Engineer: The target is a cyanobacterial protein containing a co-chaperone DjlA N-terminal domain, and its site mixes oily side chains with charged ones and exposed backbone. A binder has to cover the oily parts without stranding polar groups away from water.

The target sequence is MSYQSQKNAKSSDFFRTANSKASGIELTAPEALMAISILAVSADGKMAQEEKQTLGANHVRLFSSYSREEFQELFKKVLGLVNKYRPSDVFIAAKNGLTPKLRQTAFAIAADLVLADGVFTQEEQDLLVELWEALELKDEIGQKIMEVMIIKNCTDNS

The starting design, an 83-residue minibinder, is SERRRRIIELAEEYHELMRRYVAENYPEVLEEFREDLEELIEVMKESEYLDKEEFSTALAFLEFEFGIDYPGADEIRERILNQ

Structure prediction before any mutation:
């Protein structure tokens, strides 16, 4: 199945790079991964218990070398930035903090979060397609990741 | 702006509700949670680019950081989103 964006206004605002300014925001790769996750959930417009649990699982894997205090400091810094600057400015800073390979990882994490409740809407499809395009992933890679995450988060037939 | 004012009012309501709930149900994290929440609200009040979705998400992630699970928080975050 091939997924395409139908240009939802809300998701387009968060990942629009054409009008972003050089903001001086610099993010390390861990900070950038966290920021993209927060932006994707924000663009989806919902943070339910399933998304919280998925974030926890991804936290264990991605930040396993961090102490609890180190993770809390990183988390607070990223939340502060997301609330201080325009979403698109934070997005471009996060993209620039990631190698092309880590952008694929960032997309996979964000897709897992957005799909965590097992519901896949047109709005979520539009958001995720726009996100992988803004991260400059190859369409083939974005499609594969989305397909896997839809399968992973399916709960209807358990 | 009027939208900004309404969101600030909801943030204060969230603060008071969560302070009481956390004191009663998660007392061991109360002081750290309260400090972080107050800092986040202050950043939001000073921001020129208030985005209701980002603020609501930030509150939810703060709840996750401290292990707080409370449907009343979900309700206020949804009211912020509806501004």
């Amino acid at each position: 199945m091939s997924y395409q964006s139908q240009k939802n206004a809300k998701s387009s605002d968060f990942f629009r790079t054409a009008n972003s300014k050089a903001s001086g925001i610099e993010l390390t790769a861990p900070e950038a991964l966290m920021a993209i996750s927060i932006l994707a959930v924000s663009a989806d417009g919902k943070m339910a218990q399933e998304e919280k649990q998925t974030l926890g699982a991804n936290h264990v894997r991605l930040f396993s070398s961090y102490s609890r205090e180190e993770f809390q400091e990183l988390f607070k810094k990223v939340l502060g930035l997301v609330n201080k600057y325009r979403p698109s400015d934070v997005f471009i800073a996060a993209k620039n903090g990631l190698t092309p390979k880590l952008r694929q990882t960032a997309f996979a994490i964000a897709a897992d979060l957005v799909l965590a409740d097992g519901v896949f809407t047109q709005e979520e499809q539009d958001l995720l397609v726009e996100l992988w395009e803004a991260l400059e992933l190859k369409d083939e890679i974005g499609q594969k990741i989305m397909e896997v995450m839809i399968i992973k988060n399916c709960t209807d037939n358990s | 702006s009027e939208r900004r004012r309404r969101i600030i009012e909801l943030a204060e309501e969230y603060h008071e509700l969560m302070r009481r709930y956390v004191a009663e149900n998660y007392p061991e994290v109360l002081e750290e949670f309260r400090e972080d929440l107050e800092e986040l609200i202050e950043v939001m009040k000073e921001s020129e680019y208030l985005d209701k979705e980002e603020f609501s998400t930030a509150l939810a992630f703060l709840e996750f950081e401290f292990g707080i699970d409370y449907p009343g928080a979900d309700e206020i975050r949804e009211r912020i989103l509806n501004q």

Analyst: All the structures and binding effects we discuss are computed, and none is measured. Each variant is compared with the parent, meaning the best design so far.

Engineer: Binder Leu81, in helix 4, only grazes target Gly45. True or false: L81Y makes a weaker binder.

Analyst: True, it is predicted to be weaker, so Leu81 stays. The variant has no reliable pose, and the original contact is too light to explain the loss.

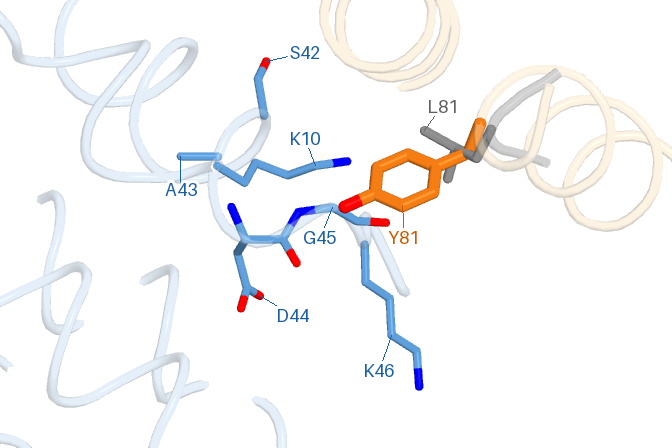
L81Y laid onto the parent's pose near target Gly45 and Lys46, with the old side chain gray, the new one orange and target residues blue. Throughout, dashed lines are the polar contacts of just the one model drawn; the text goes by what most predictions agree on, which may be fewer bonds.

Engineer: Binder Thr57, in helix 3, rests against target Val41 and Ser42 and hydrogen-bonds to that serine. Would the T57L variant lose grip?

Analyst: Yes, its grip is expected to loosen, and we keep threonine. No trustworthy pose emerges, but leucine is larger and has no hydroxyl, so it may crowd the spot while giving up the hydrogen bond.

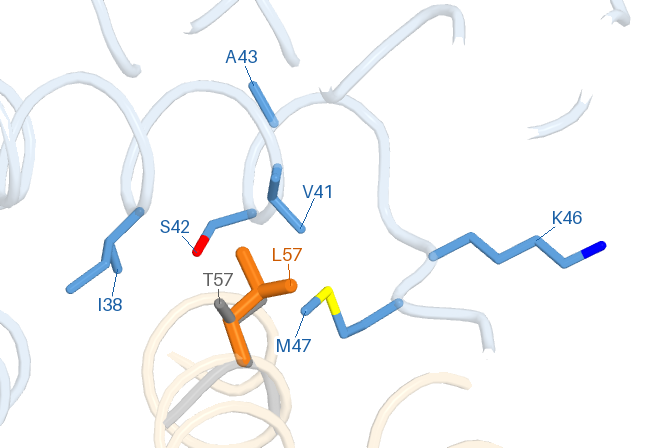
T57L laid onto the parent's pose beside target Val41, Ser42 and Met47.

Engineer: Binder Glu53, also in helix 3, forms a salt bridge with target Lys10 and touches Ser42. Can E53R out-bind the parent?

Analyst: Yes, it is predicted to, and it becomes the parent. Arg53 gives up the bridge, keeps target Ser42 and adds Phe14. Arginine's long chain and flat tip can lie against an aromatic ring, which may be worth more than the original charge pair.

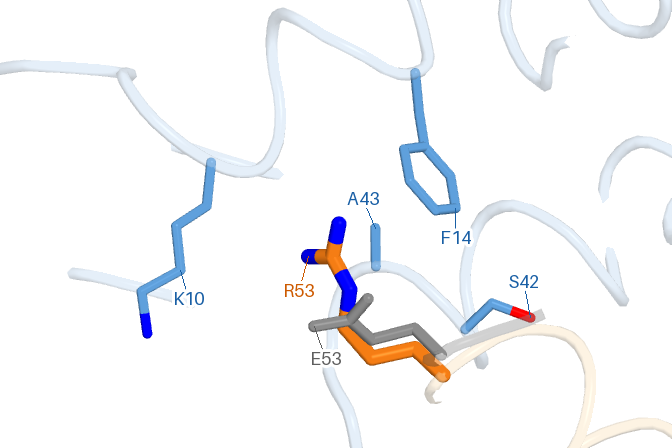
E53R with target Lys10, Phe14, Ser42 and Ala43.

Engineer: Binder Arg77, in helix 4, hydrogen-bonds to the backbone of target Met47 but sits near the like charge of Lys52. True or false: R77Y weakens binding.

Analyst: True, predicted binding is far weaker, so Arg77 remains. The variant cannot be placed with confidence. Arginine's reach and backbone bond may outweigh the repulsion, or a rigid ring may simply fit poorly here.

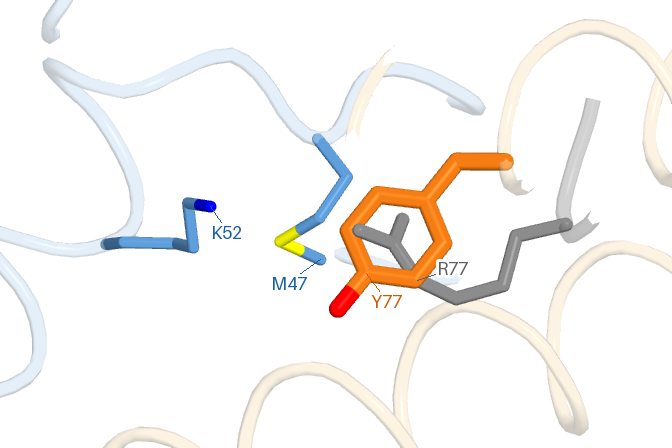
R77Y with target Met47 and Lys52.

Engineer: Binder Asp51, in the loop before helix 3, lies against target Phe14. If the D51I variant were made, would it lose grip?

Analyst: Yes, its modelled grip loosens greatly, and the change is dropped. There is no dependable pose to inspect. Aspartate often steadies a turn or the start of a helix, so isoleucine may undermine the binder's local shape, even with an oily neighbour on the target.

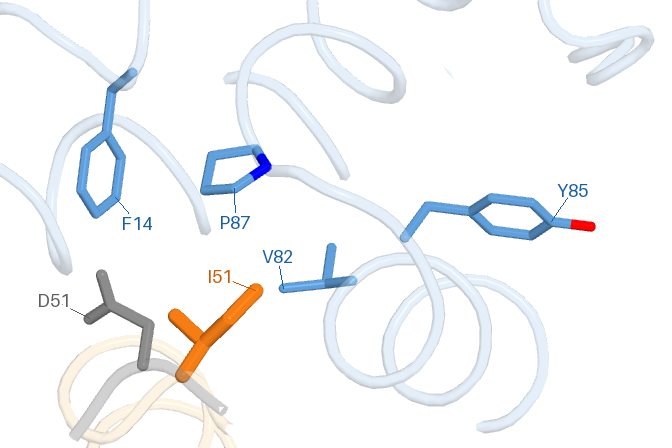
D51I with target Phe14, Val82, Tyr85 and Pro87.

Engineer: In the same loop, binder Tyr49 leans on target Tyr85 and Arg86 and hydrogen-bonds to the arginine. Can Y49A out-bind the parent?

Analyst: No, it falls far short in the prediction, and Tyr49 stays. Its placement is uncertain, but a methyl group probably cannot replace the broad surface that a ring offers this target loop.

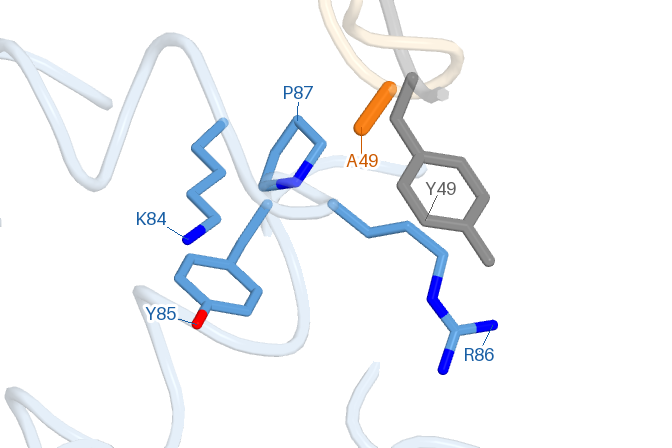
Y49A with target Lys84, Tyr85, Arg86 and Pro87.

Engineer: Binder Ser47, another loop residue, hydrogen-bonds to the backbone of target Asn83 and Lys84. True or false: S47T makes a weaker binder.

Analyst: True, computed binding weakens, so serine is retained. Thr47 keeps the bond to target Lys84 but loses the one to Asn83, and binder Tyr49 comes off target Tyr85. The extra methyl group seems to nudge the loop out of alignment.

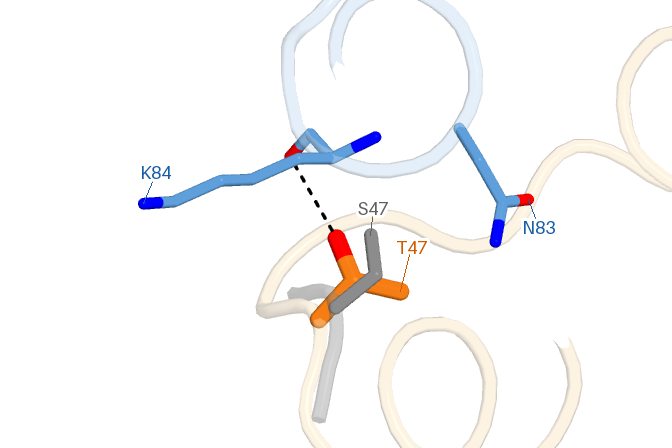
S47T with target Asn83 and Lys84.

Engineer: Binder Phe61, in helix 3, sits among target Met47, Leu55, Phe75 and Leu79. Would F61L loosen the grip?

Analyst: No, the grip is predicted to tighten, and F61L joins E53R in the parent. Leu61 keeps those partners and also reaches target Ile38. Elsewhere, binder Leu40 meets target Asn83 and binder Glu54 bonds to target Ser42, while some contacts lapse, including binder Phe64 with target Leu55. The smaller, more adaptable side chain may let the helix settle better into this hydrophobic patch.

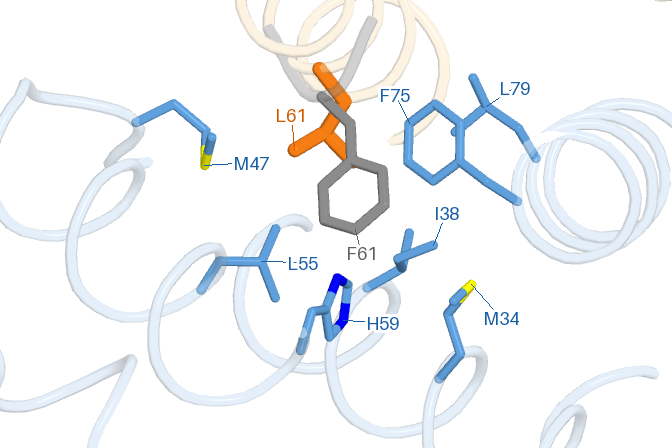
F61L with target Ile38, Met47, Leu55, Phe75 and Leu79.

Engineer: Binder Val43, in helix 2, nestles against target Asn83 and Lys84. Can V43F out-bind the parent?

Analyst: No, it is predicted to fall far short, so valine stays. Phe43 touches target Gly80 instead, binder Leu40 loses target Asn83, and binder Glu54 loses target Ser42. The ring is probably too bulky, and seems to disturb contacts well beyond its own position.

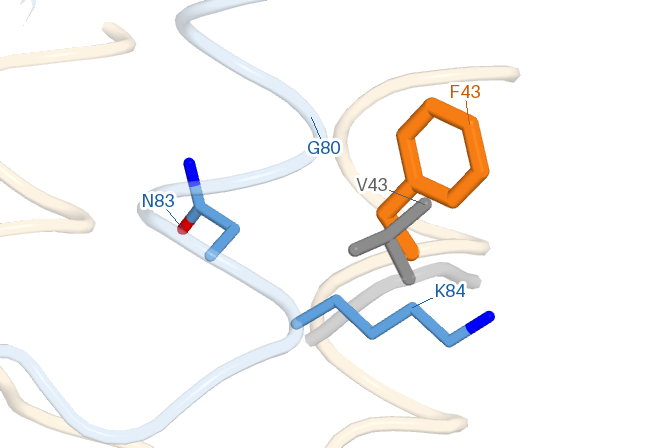
V43F with target Gly80, Asn83 and Lys84.

Engineer: In this parent, the binder's loop residue Asp51 touches target Phe14 and Pro87. True or false: D51A weakens binding.

Analyst: True, and the predicted loss is large, so we keep Asp51. Again no reliable pose results. Since both a small and a larger nonpolar side chain do badly, the likely need is for aspartate's polar group, though the target contacts don't show why.

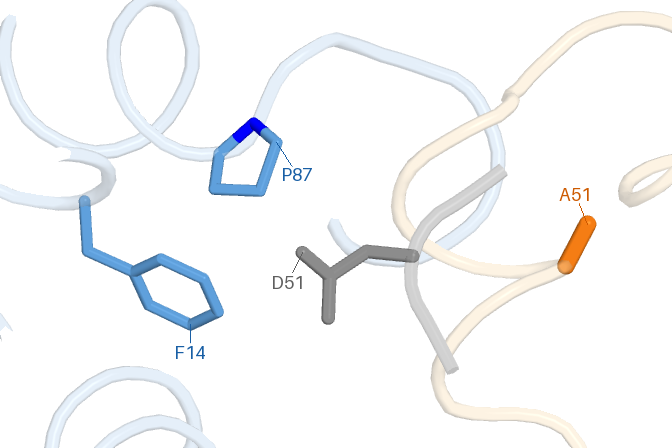
D51A laid onto the parent's pose beside target Phe14 and Pro87.

Engineer: V43N puts a polar residue of similar size where binder Val43 meets target Asn83 and Lys84. Would that variant lose grip?

Analyst: Yes, its computed grip loosens, and the parent stands. Asn43 only brushes target Gly80 and Asn83, and binder Ser47 loses its backbone bonds. Taken with V43F, this suggests that a compact nonpolar side chain holds the neighbouring loop at a useful distance.

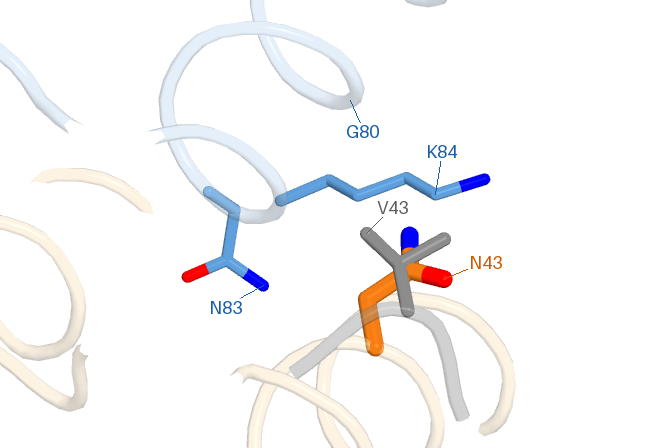
V43N with target Gly80, Asn83 and Lys84.

Engineer: Binder Ala60, in helix 3, touches target Met47. Can A60Y out-bind the parent?

Analyst: No, its predicted binding falls short, and alanine stays. Tyr60 contacts target Met47 and Lys52 and bonds to the lysine's backbone, while binder Asp74 gains a salt bridge to that lysine. However, binder Leu61 loses target Met47, and binder Glu54 loses its bond to target Ser42. The ring's new contacts may come at the cost of how the helix sits.

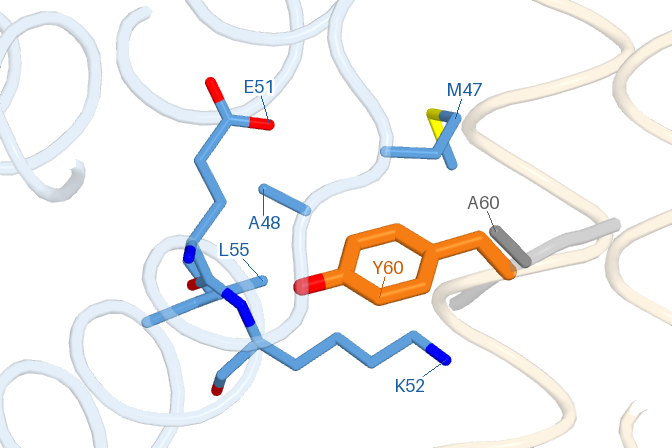
A60Y with target Met47, Lys52 and Leu55.

Engineer: Binder Glu54, in helix 3, lies against target Phe14 and Ser42 and makes that hydrogen bond. True or false: E54I makes a weaker binder.

Analyst: False, it is predicted to be far stronger, and the change is carried forward. Ile54 contacts target Phe14, Leu39, Val82, Asn83 and Pro87. Binder Val43 also gains target Gly80, while binder Ala58 eases off target Leu79. The surroundings are mostly hydrophobic, so isoleucine probably fills them without the cost of stripping water from a charge.

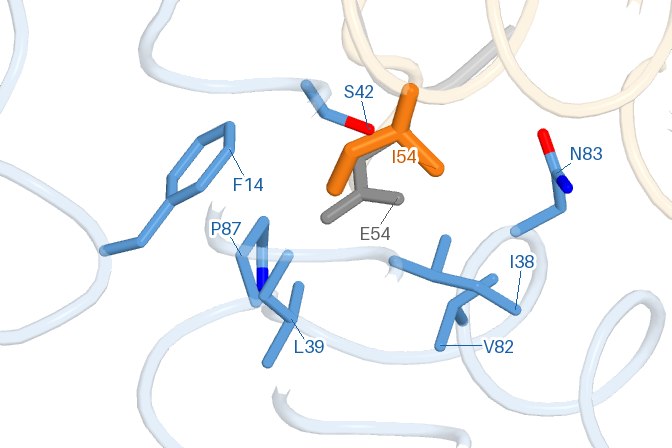
E54I with target Phe14, Leu39, Ser42, Val82 and Pro87.

Engineer: Further along helix 3, binder Glu65 rests on target Phe71 and Phe75 and hydrogen-bonds to Gln72. Would E65H lose grip?

Analyst: No, the modelled grip stays about the same, and the parent keeps glutamate. His65 touches both rings without the hydrogen bond, which suggests that bond is dispensable.

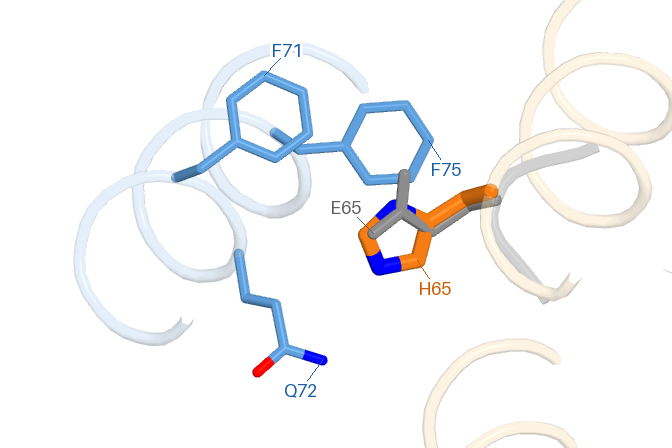
E65H with target Phe71, Gln72 and Phe75.

Engineer: Binder Ala58, in helix 3, now only skims target Leu79 and Asn83. Can A58S out-bind the parent?

Analyst: Yes, by prediction it can, and it becomes the parent. Ser58 hydrogen-bonds to target Asn83. Binder Arg53 and Ser56 gain contacts with target Gly45, and binder Thr57 with target Met47, although a few others go, including binder Tyr49's bond to target Arg86. A hydroxyl likely gives the asparagine a partner while adding little bulk.

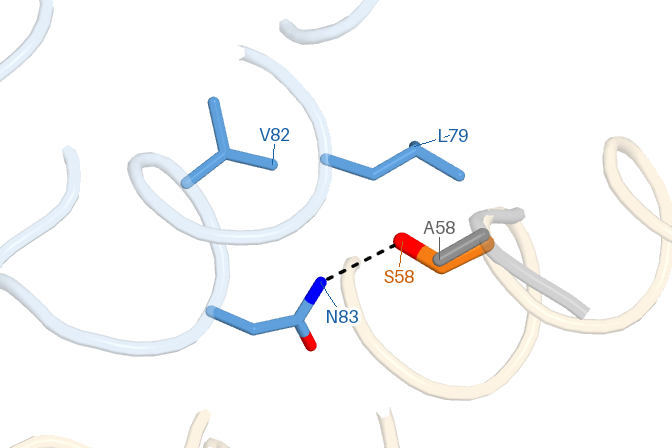
A58S with target Leu79, Val82 and Asn83.

Engineer: Binder Ala60 still touches target Met47. True or false: A60D weakens binding.

Analyst: False; predicted binding barely shifts, so alanine remains. Asp60 forms a salt bridge with target Lys52, and binder Arg77 is no longer close to that lysine. Those gains may be offset by losing the methionine contact and partly shielding a charge from water.

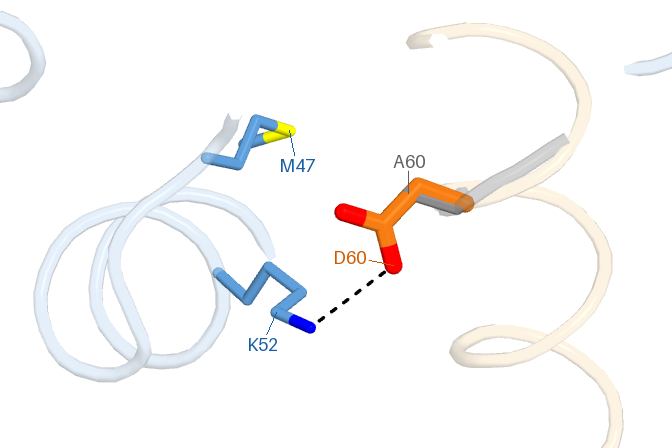
A60D with target Met47 and Lys52.

Engineer: The binder's loop residue Tyr49 still leans on target Tyr85 and Arg86. If Y49F were made, would it lose grip?

Analyst: No, its expected grip is about the same, and tyrosine stays. Phe49 keeps both contacts. Set beside Y49A, this suggests that the ring does the work and the hydroxyl adds little in this parent.

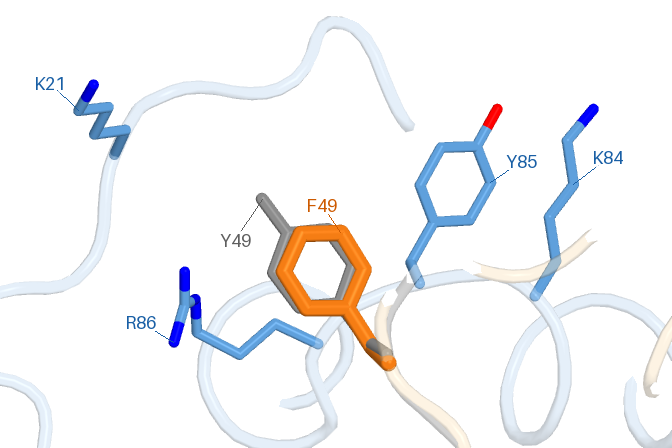
Y49F with target Lys21, Lys84, Tyr85 and Arg86.

Engineer: Which design comes out best overall?

Analyst: The one carrying E53R, F61L, E54I and A58S. It is predicted to bind far better than the start, and its interface is modelled with confidence.

Its sequence is SERRRRIIELAEEYHELMRRYVAENYPEVLEEFREDLEELIEVMKESEYLDKRIFSTSLALLEFEFGIDYPGADEIRERILNQ

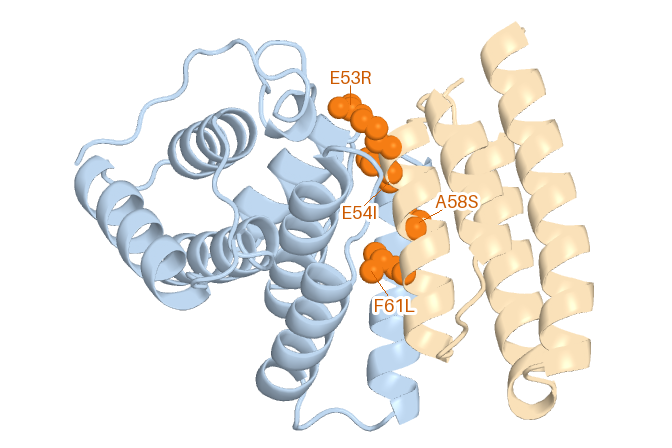
The whole final complex, with the target pale blue, the binder pale orange and the side chains that differ from the start as orange spheres.

Engineer: So what does this target want from a binder?

Analyst: The predictions favor medium-sized aliphatic side chains on helix 3, with Ile54 against target Phe14, Val82 and Pro87, and Leu61 against target Ile38, Met47 and Phe75. Around them they favor small hydroxyl-bearing residues: Ser58 for target Asn83, Thr57 by target Ser42 and Gly45, and Ser47 for the backbone of target Asn83 and Lys84. Binder Arg53 covers target Phe14 and, in the final model, pairs with target Asp13. Elsewhere on the binder, they favor a compact valine at 43, an aromatic ring at 49, aspartate at 51 and arginine at 77. Position 60 accepts alanine or aspartate, and 65 glutamate or histidine.

They argue against the aromatic replacements tried at binder positions 43, 60, 77 and 81, asparagine at 43, nonpolar replacements at 51 and 57, an extra methyl at 47, and a charge in the oily surroundings of 54. Overall, they favor side chains that match the local size and polarity, even where a larger one would touch more of the target.